# Fitting a nanobody to the strands of a clan AA aspartic protease

A surface built mostly from β-strands poses an awkward chemical problem. It offers backbone groups that need precisely placed hydrogen-bond partners, with hydrophobic and charged side chains lying close together. This site, on a clan AA aspartic protease from the PVC group of bacteria, combined a tryptophan and several valines with a scattering of acidic residues.

Target sequence, possibly a single domain of the protein: MIWGVVNARREAVVTLHLRGPDGAEISVDAVVDSGFSGSLTLPAATVTTLGLTRQSGGSAIFADGSSHSFDIFAAEVEWDGNWRTILVSAVGTETLMGMGLLVGHELRIEVVPGGEVEINPLP

Starting nanobody (VHH): QVQLQESGGGLVQPGGSLRLSCAASGSLANINIFGWYRQPPGKQREWVATINKKGETKYADSVKGRFAISRDNAKNTVYLQMNDLKPEDTAVYYCNALDMYGKSWGQGTQVTVSS

Predicted structure:
Amino acid sequence: MIWGVVNARREAVVTLHLRGPDGAEISVDAVVDSGFSGSLTLPAATVTTLGLTRQSGGSAIFADGSSHSFDIFAAEVEWDGNWRTILVSAVGTETLMGMGLLVGHELRIEVVPGGEVEINPLP
Amino acid sequence: QVQLQESGGGLVQPGGSLRLSCAASGSLANINIFGWYRQPPGKQREWVATINKKGETKYADSVKGRFAISRDNAKNTVYLQMNDLKPEDTAVYYCNALDMYGKSWGQGTQVTVSS
Repeated sequence: MIWGVVNARREAVVTLHLRGPDGAEISVDAVVDSGFSGSLTLPAATVTTLGLTRQSGGSAIFADGSSHSFDIFAAEVEWDGNWRTILVSAVGTETLMGMGLLVGHELRIEVVPGGEVEINPLP
Repeated sequence: QVQLQESGGGLVQPGGSLRLSCAASGSLANINIFGWYRQPPGKQREWVATINKKGETKYADSVKGRFAISRDNAKNTVYLQMNDLKPEDTAVYYCNALDMYGKSWGQGTQVTVSS
């Protein structure tokens, strides 16, 4: 079960706990993005802080028609009391949580500033 | 942003109890989520307990059954009742608060469990 809040910009934000291969841990605030099918994006600075090792590369055509390359890393995320290995895209300046992390869960958002965000396991 | 002030830390014998408090002030935002974290000597900060606005709680496995988080919404205060304390519970304890403006941290209070 993961909890969060709707911020003043009407984004659903949750706190995630991440761990790199050398045991470095940080907390990050992630914006929930149901239009993103992967698990997580991270800014490059966060990837460096965690000491993540590059796994592969990718590219995407963004909404403005531009093409961007990005690296893919492996990290662990604390999820429902356990550490899960996930793939992380090193792209952009924000931390986005996608549908890949939400598989098997219900996402409930009270869409007002200060509203509750809840991510609960499905039965 | 809210201002957070922890209190209630101290020296206690193994098996003893302490109650930590964290008062939130400033900002007009409602506090959605309070949390307690701790940093043991020479280790990184680790999660202890979280409580949401509805009063639902969750705990790290290492403290489950011994610690209880609670909140008083009228006072914007969160508490951590720590029972059956062990030397492993020695740490600086931090509260945090999450609201629509983001996350805020207190300055910490020392808990030392020693015979």

All structures and effects on binding described here were computed, and none has been tested by experiment. Residues are numbered sequentially along each chain, not by an antibody scheme. Each variant was made from the best design up to that point, called the parent, and was compared with it.

## 1. K103T

Following K103T, the target was predicted to be bound better than by the parent. In the binder's CDR3, Lys103 had formed a hydrogen bond to target Thr15 and a salt bridge to Asp29. Threonine gave up both and hydrogen-bonded to Asp29 instead. A short hydroxyl-bearing side chain may have satisfied the carboxylate at less cost in flexibility than a long lysine. K103T was carried forward.

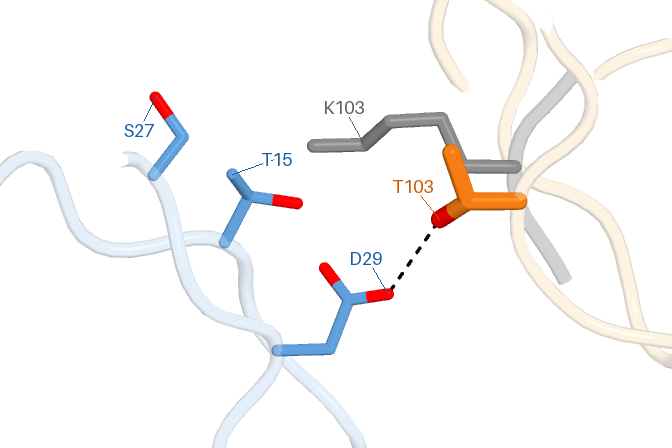
K103T near target Thr15, Ser27 and Asp29, with the old side chain in gray, the new one in orange and target residues in blue. Only one of the repeated predictions is pictured each time, with dashes for its possible hydrogen bonds; a bond that most other predictions lack is treated as absent in the text.

## 2. M100R

M100R yielded a binder expected to grip the target far less firmly than the parent. Met100, in CDR3, had rested against target Asn7, Ala8, Pro113 and Gly114, while its backbone hydrogen-bonded to that of Ala8. The arginine variant could not be placed reliably on the target, so there were no new contacts to explain the loss.

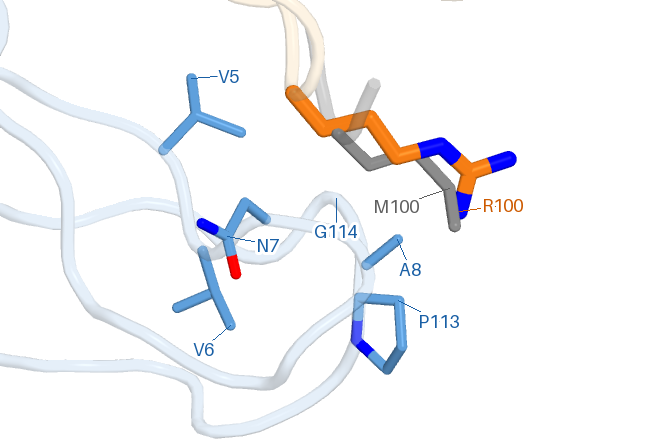
M100R with target Val5 to Ala8, Pro113 and Gly114.

## 3. N32S

The binder was next modified through N32S, and its predicted affinity fell sharply. Asn32, in CDR1, had lain against target Val5 and hydrogen-bonded to the backbone of Gly114. Serine kept no lasting contact, probably because it was too short to span the gap. The neighboring binder residue, Ile33, gained a contact with target Gly4, but that did not compensate.

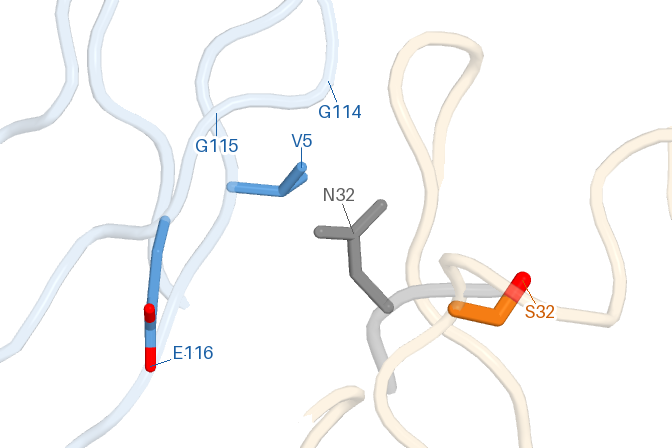
N32S beside target Val5, Gly114, Gly115 and Glu116.

## 4. K58F

With K58F, modeled binding was much poorer than the parent's. Lys58, in CDR2, had used its whole side chain, lying along target Trp3, hydrogen-bonding to the Met1 backbone and forming a salt bridge with Glu78. The variant had no dependable binding geometry. Phenylalanine might seem a natural neighbor for tryptophan, but it can supply neither polar interaction, which may account for the result.

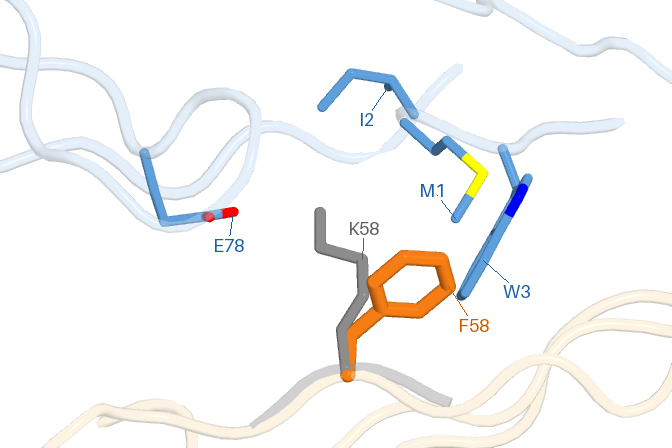
K58F laid onto the parent's pose, with target Met1, Ile2, Trp3 and Glu78.

## 5. K54Y+E56L+M100Q

K54Y+E56L+M100Q gave a binder computed to hold the target far more weakly, and in a different orientation. In CDR2, Lys54 had formed a salt bridge with target Glu118, though close to the positive Arg108. Glu56 had touched Trp3 while sitting near the negative Glu118. Their replacements made nonpolar contacts, Tyr54 with Trp3, Gly4 and Val5, and Leu56 with Met1 and Trp3.

Binder residue 100 left its site by target Ala8 and, as glutamine, paired with the backbone of Ser27. Removing like-charge neighbors evidently did not make up for the rearrangement, although no single substitution could be blamed.

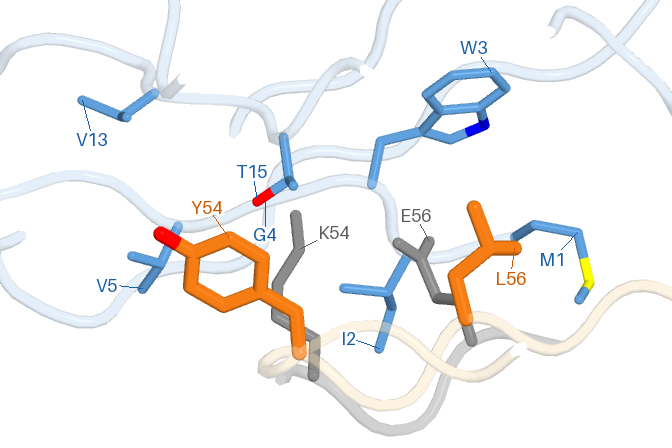
K54Y and E56L with the old binder laid onto the new pose, near target Met1 to Val5, Val13 and Thr15.

## 6. I33P

When I33P was introduced in CDR1, predicted affinity rose. Isoleucine had contacted target Trp3, whereas proline touched both Trp3 and Thr15. Binder Asn32 shifted too, leaving target Val5 and Gly114 to hydrogen-bond with the Gly4 backbone, and framework Tyr37 gained hydrogen bonds to target His17 and Ser27.

Proline restricts backbone rotation, so it may have held the loop in a shape that seated the surrounding residues better. I33P joined K103T in the parent.

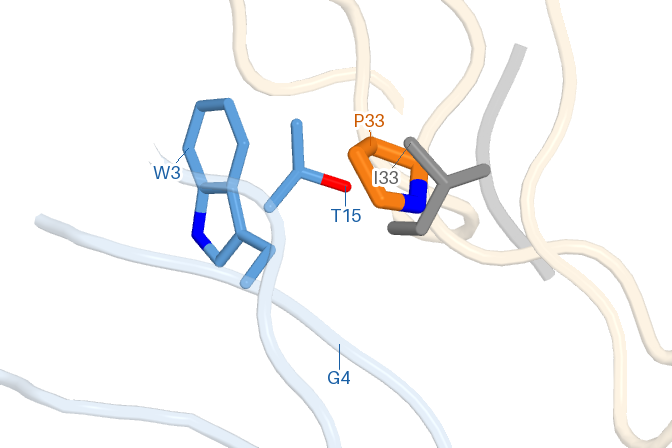
I33P among target Trp3, Gly4 and Thr15.

## 7. M100R

After M100R on this new parent, the target was again expected to be bound far less well. Methionine had still been touching target Asn7, Ala8, Pro113 and Gly114, with its backbone bonded to Ala8, and again the arginine variant found no trustworthy placement. Proline at binder position 33 was therefore not enough to accommodate it.

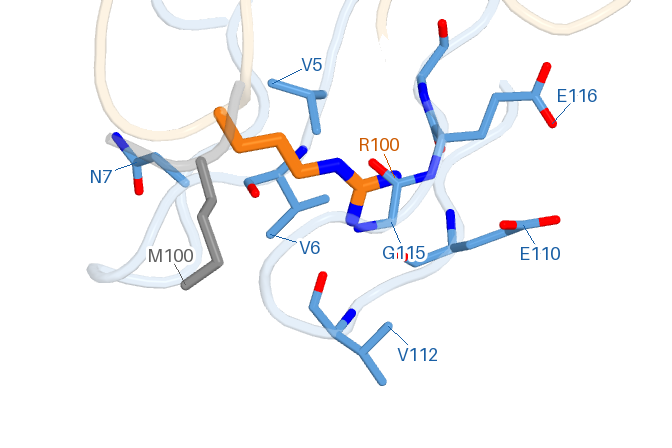
M100R laid onto the parent's pose, with target Val5 to Asn7, Glu110, Val112 and Gly115 to Val117.

## 8. N32F

N32F produced a binder with a much weaker predicted grip. Asn32 had nestled against target Gly4 and hydrogen-bonded to its backbone, whereas phenylalanine touched Val5 instead. Binder Pro33 also lost target Thr15, framework Trp47 lost a backbone hydrogen bond to Glu25, and Lys54 lost a salt bridge to Glu116. The bulky ring, unable to replace the amide's hydrogen bond, probably nudged the binder out of position.

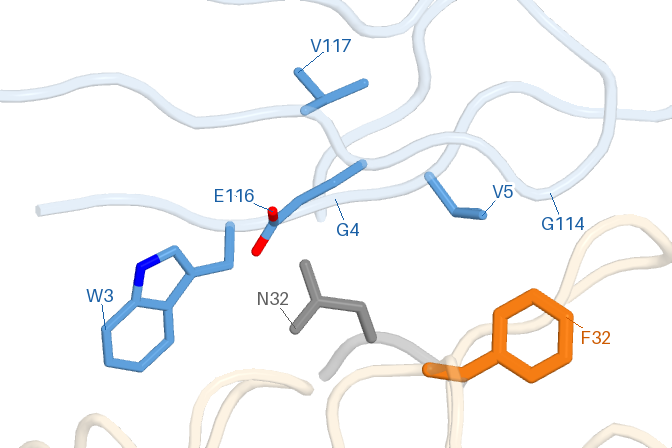
N32F near target Trp3 to Val5, Gly114, Glu116 and Val117.

## 9. D99L

CDR3 was then altered through D99L, and computed affinity dropped steeply. Aspartate and leucine alike only grazed target Val5, so direct contacts did not explain the outcome. Elsewhere, binder Lys53 gained a salt bridge to target Glu116 and Tyr101 met Ala8, but the Asn32–Gly4 and Tyr37–His17 hydrogen bonds and the Pro33–Thr15 contact disappeared. Asp99 may have helped indirectly, by shaping its loop.

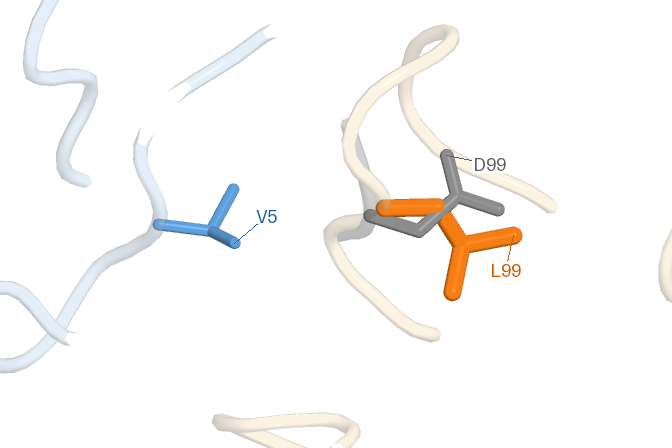
D99L next to target Val5.

## 10. N30D+F34M+M100R

Following N30D+F34M+M100R, the model indicated better binding than the parent's. In CDR1, Asn30 had brushed target Val5 and Gly114, and aspartate brushed only Val5. Neither phenylalanine nor methionine at binder position 34 made a lasting target contact. Arg100 kept methionine's contacts with target Asn7, Pro113 and Gly114 and its backbone bond to Ala8, though it no longer packed against Ala8.

Arginine had fared badly twice on its own, so one or both CDR1 substitutions apparently made it acceptable, perhaps by adjusting loop shape or charge. The contacts did not reveal where the gain came from. All three substitutions were carried forward.

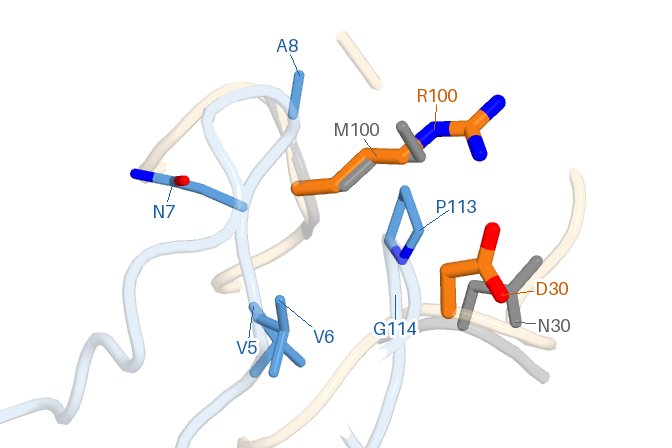
M100R and N30D with target Val5 to Ala8, Pro113 and Gly114.

## 11. K58W

K58W yielded a binder predicted to grip far less firmly than the parent. Lys58 had lain against target Trp3 and Glu78, with a salt bridge to Glu78 and a hydrogen bond to the Met1 backbone. Like phenylalanine, tryptophan left the binder without a credible placement. Extra aromatic surface seemed a poor exchange for a flexible, positively charged side chain.

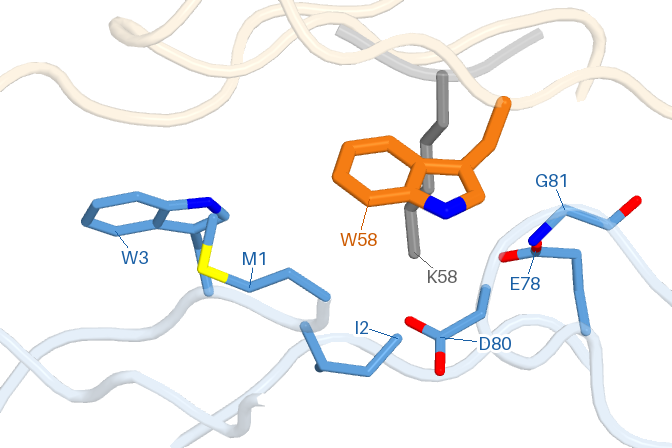
K58W laid onto the parent's pose, near target Met1 to Trp3, Glu78, Asp80 and Gly81.

## 12. N32S

N32S was applied to the updated parent, and expected affinity fell a long way. Asparagine's close contact and hydrogen bond with target Gly4 gave way to faint contacts with Trp3, Gly4, Val5 and Glu116. Binder Pro33 lost target Thr15, and Leu98 lost Gly4 and Val14. Serine had now fared poorly with two different backbone partners available, suggesting that polarity without asparagine's reach was insufficient.

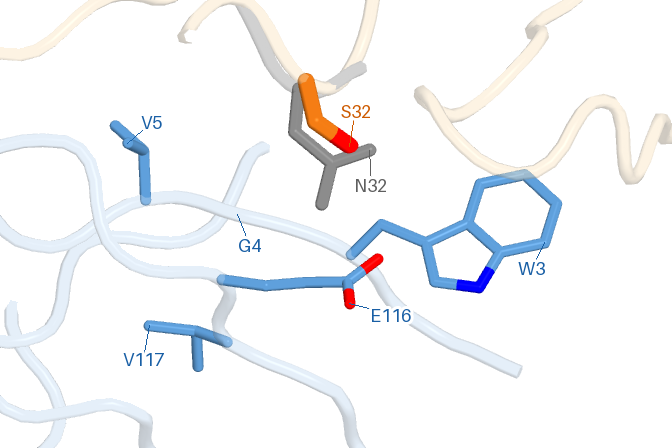
N32S beside target Trp3 to Val5, Glu116 and Val117.

## 13. I51L+N52V+L98V

With I51L+N52V+L98V, predicted binding was far worse than the parent's. In CDR2, Ile51 had only skimmed target Trp3, while Asn52 had pressed against it. Leu98, in CDR3, had covered a nonpolar patch formed by target Gly4, Val5, Val13 and Val14. No reliable complex emerged for the variant. Shortening Leu98 could have left that patch underfilled, but the CDR2 substitutions might equally have been responsible.

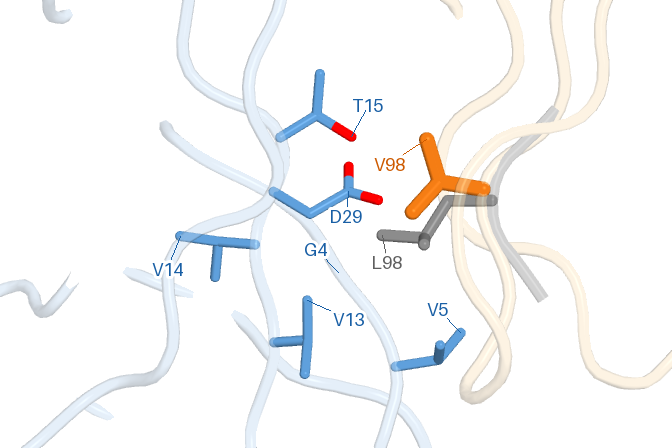
L98V laid onto the parent's pose, with target Gly4, Val5, Val13 to Thr15 and Asp29.

## 14. T103V

T103V gave a binder whose computed hold on the target was much weaker, with no well-defined placement. Valine is nearly the same shape as threonine but has a methyl group in place of the hydroxyl that had bonded to target Asp29. Together with K103T, this suggested that the position needed a hydrogen-bond donor, preferably a compact one.

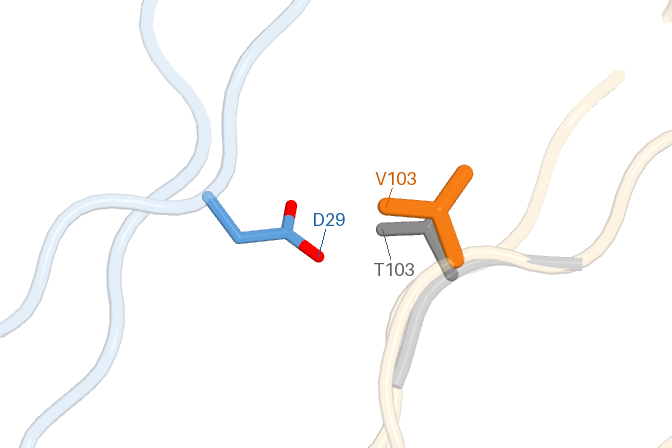
T103V laid onto the parent's pose, beside target Asp29.

## 15. D30N+P33I+R100E

The binder was modified through D30N+P33I+R100E, and its predicted affinity declined greatly. Residue 30 lost its slight contact with target Val5, and Ile33 kept Trp3 but not Thr15. Glu100 retained target Asn7, Pro113 and the Ala8 backbone bond, and hydrogen-bonded to the Gly114 backbone.

Binder Asn32 left target Gly4 and returned to Val5 and Gly114, while Tyr37 lost its hydrogen bond to His17. This largely reversed the shifts seen with I33P, consistent with a role for proline, although the effects of the three substitutions could not be separated.

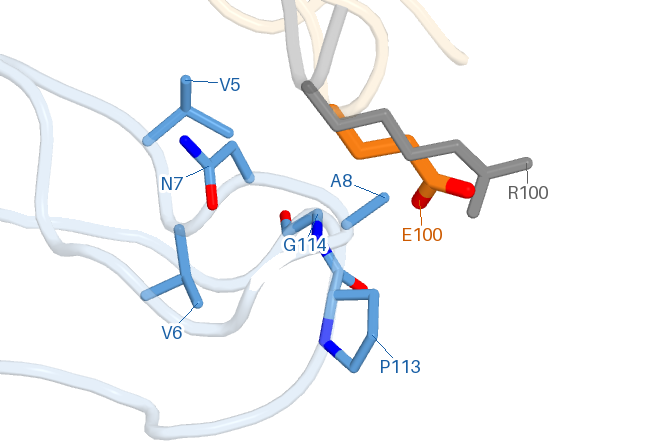
R100E with target Val5 to Ala8, Pro113 and Gly114.

## 16. K58G

Following K58G, the target was expected to be bound far more weakly than by the parent. Glycine made only marginal contact with target Trp3 and lost lysine's bonds to Met1 and Glu78. The binder's Pro33–Thr15 contact and Trp47–Glu25 backbone bond went as well. Since removing the side chain was as unwelcome as making it aromatic, lysine's own interactions probably mattered, beyond any question of crowding.

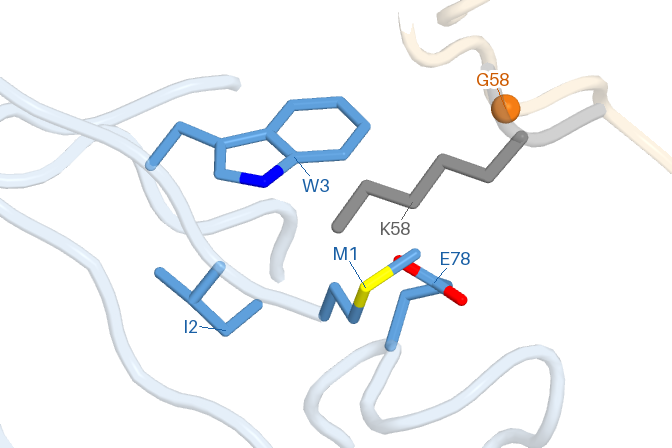
K58G near target Met1, Ile2, Trp3 and Glu78.

## The resulting design and the target's preferences

The best design was variant 10, which carried N30D+I33P+F34M+M100R+K103T. It had a confidently modeled interface and was predicted to bind far better than the starting nanobody.

Final sequence: QVQLQESGGGLVQPGGSLRLSCAASGSLADINPMGWYRQPPGKQREWVATINKKGETKYADSVKGRFAISRDNAKNTVYLQMNDLKPEDTAVYYCNALDRYGTSWGQGTQVTVSS

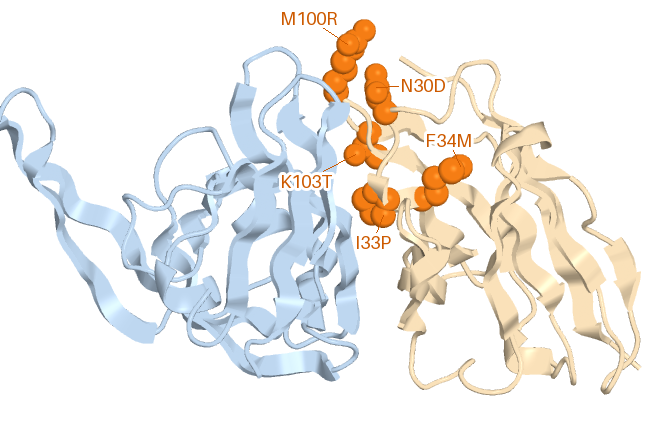
The whole final complex, with the target in pale blue, the binder in pale orange and side chains that differ from the start as orange spheres.

The predictions favored a binder that surrounded target Trp3, here with Pro33, Thr50, Asn52, Glu56 and Lys58, and anchored itself through well-placed polar groups. Position 32 did best with an amide that reached the target backbone, position 33 with a rigid proline, position 58 with a long positive side chain facing Glu78, and position 103 with a small hydroxyl donor for Asp29.

Binder Leu98 covered the target's valine patch, Lys54 paired with Glu118, and framework Tyr37 and Trp47 met His17, though none of these was tested alone. Position 100 supplied a backbone bond to target Ala8, with arginine favored only in the company of N30D+F34M.

The predictions argued against shortening Asn32 or Lys58, and against hydrophobic replacements at binder positions 32, 58, 99 and 103, even where the original residue hardly touched the target.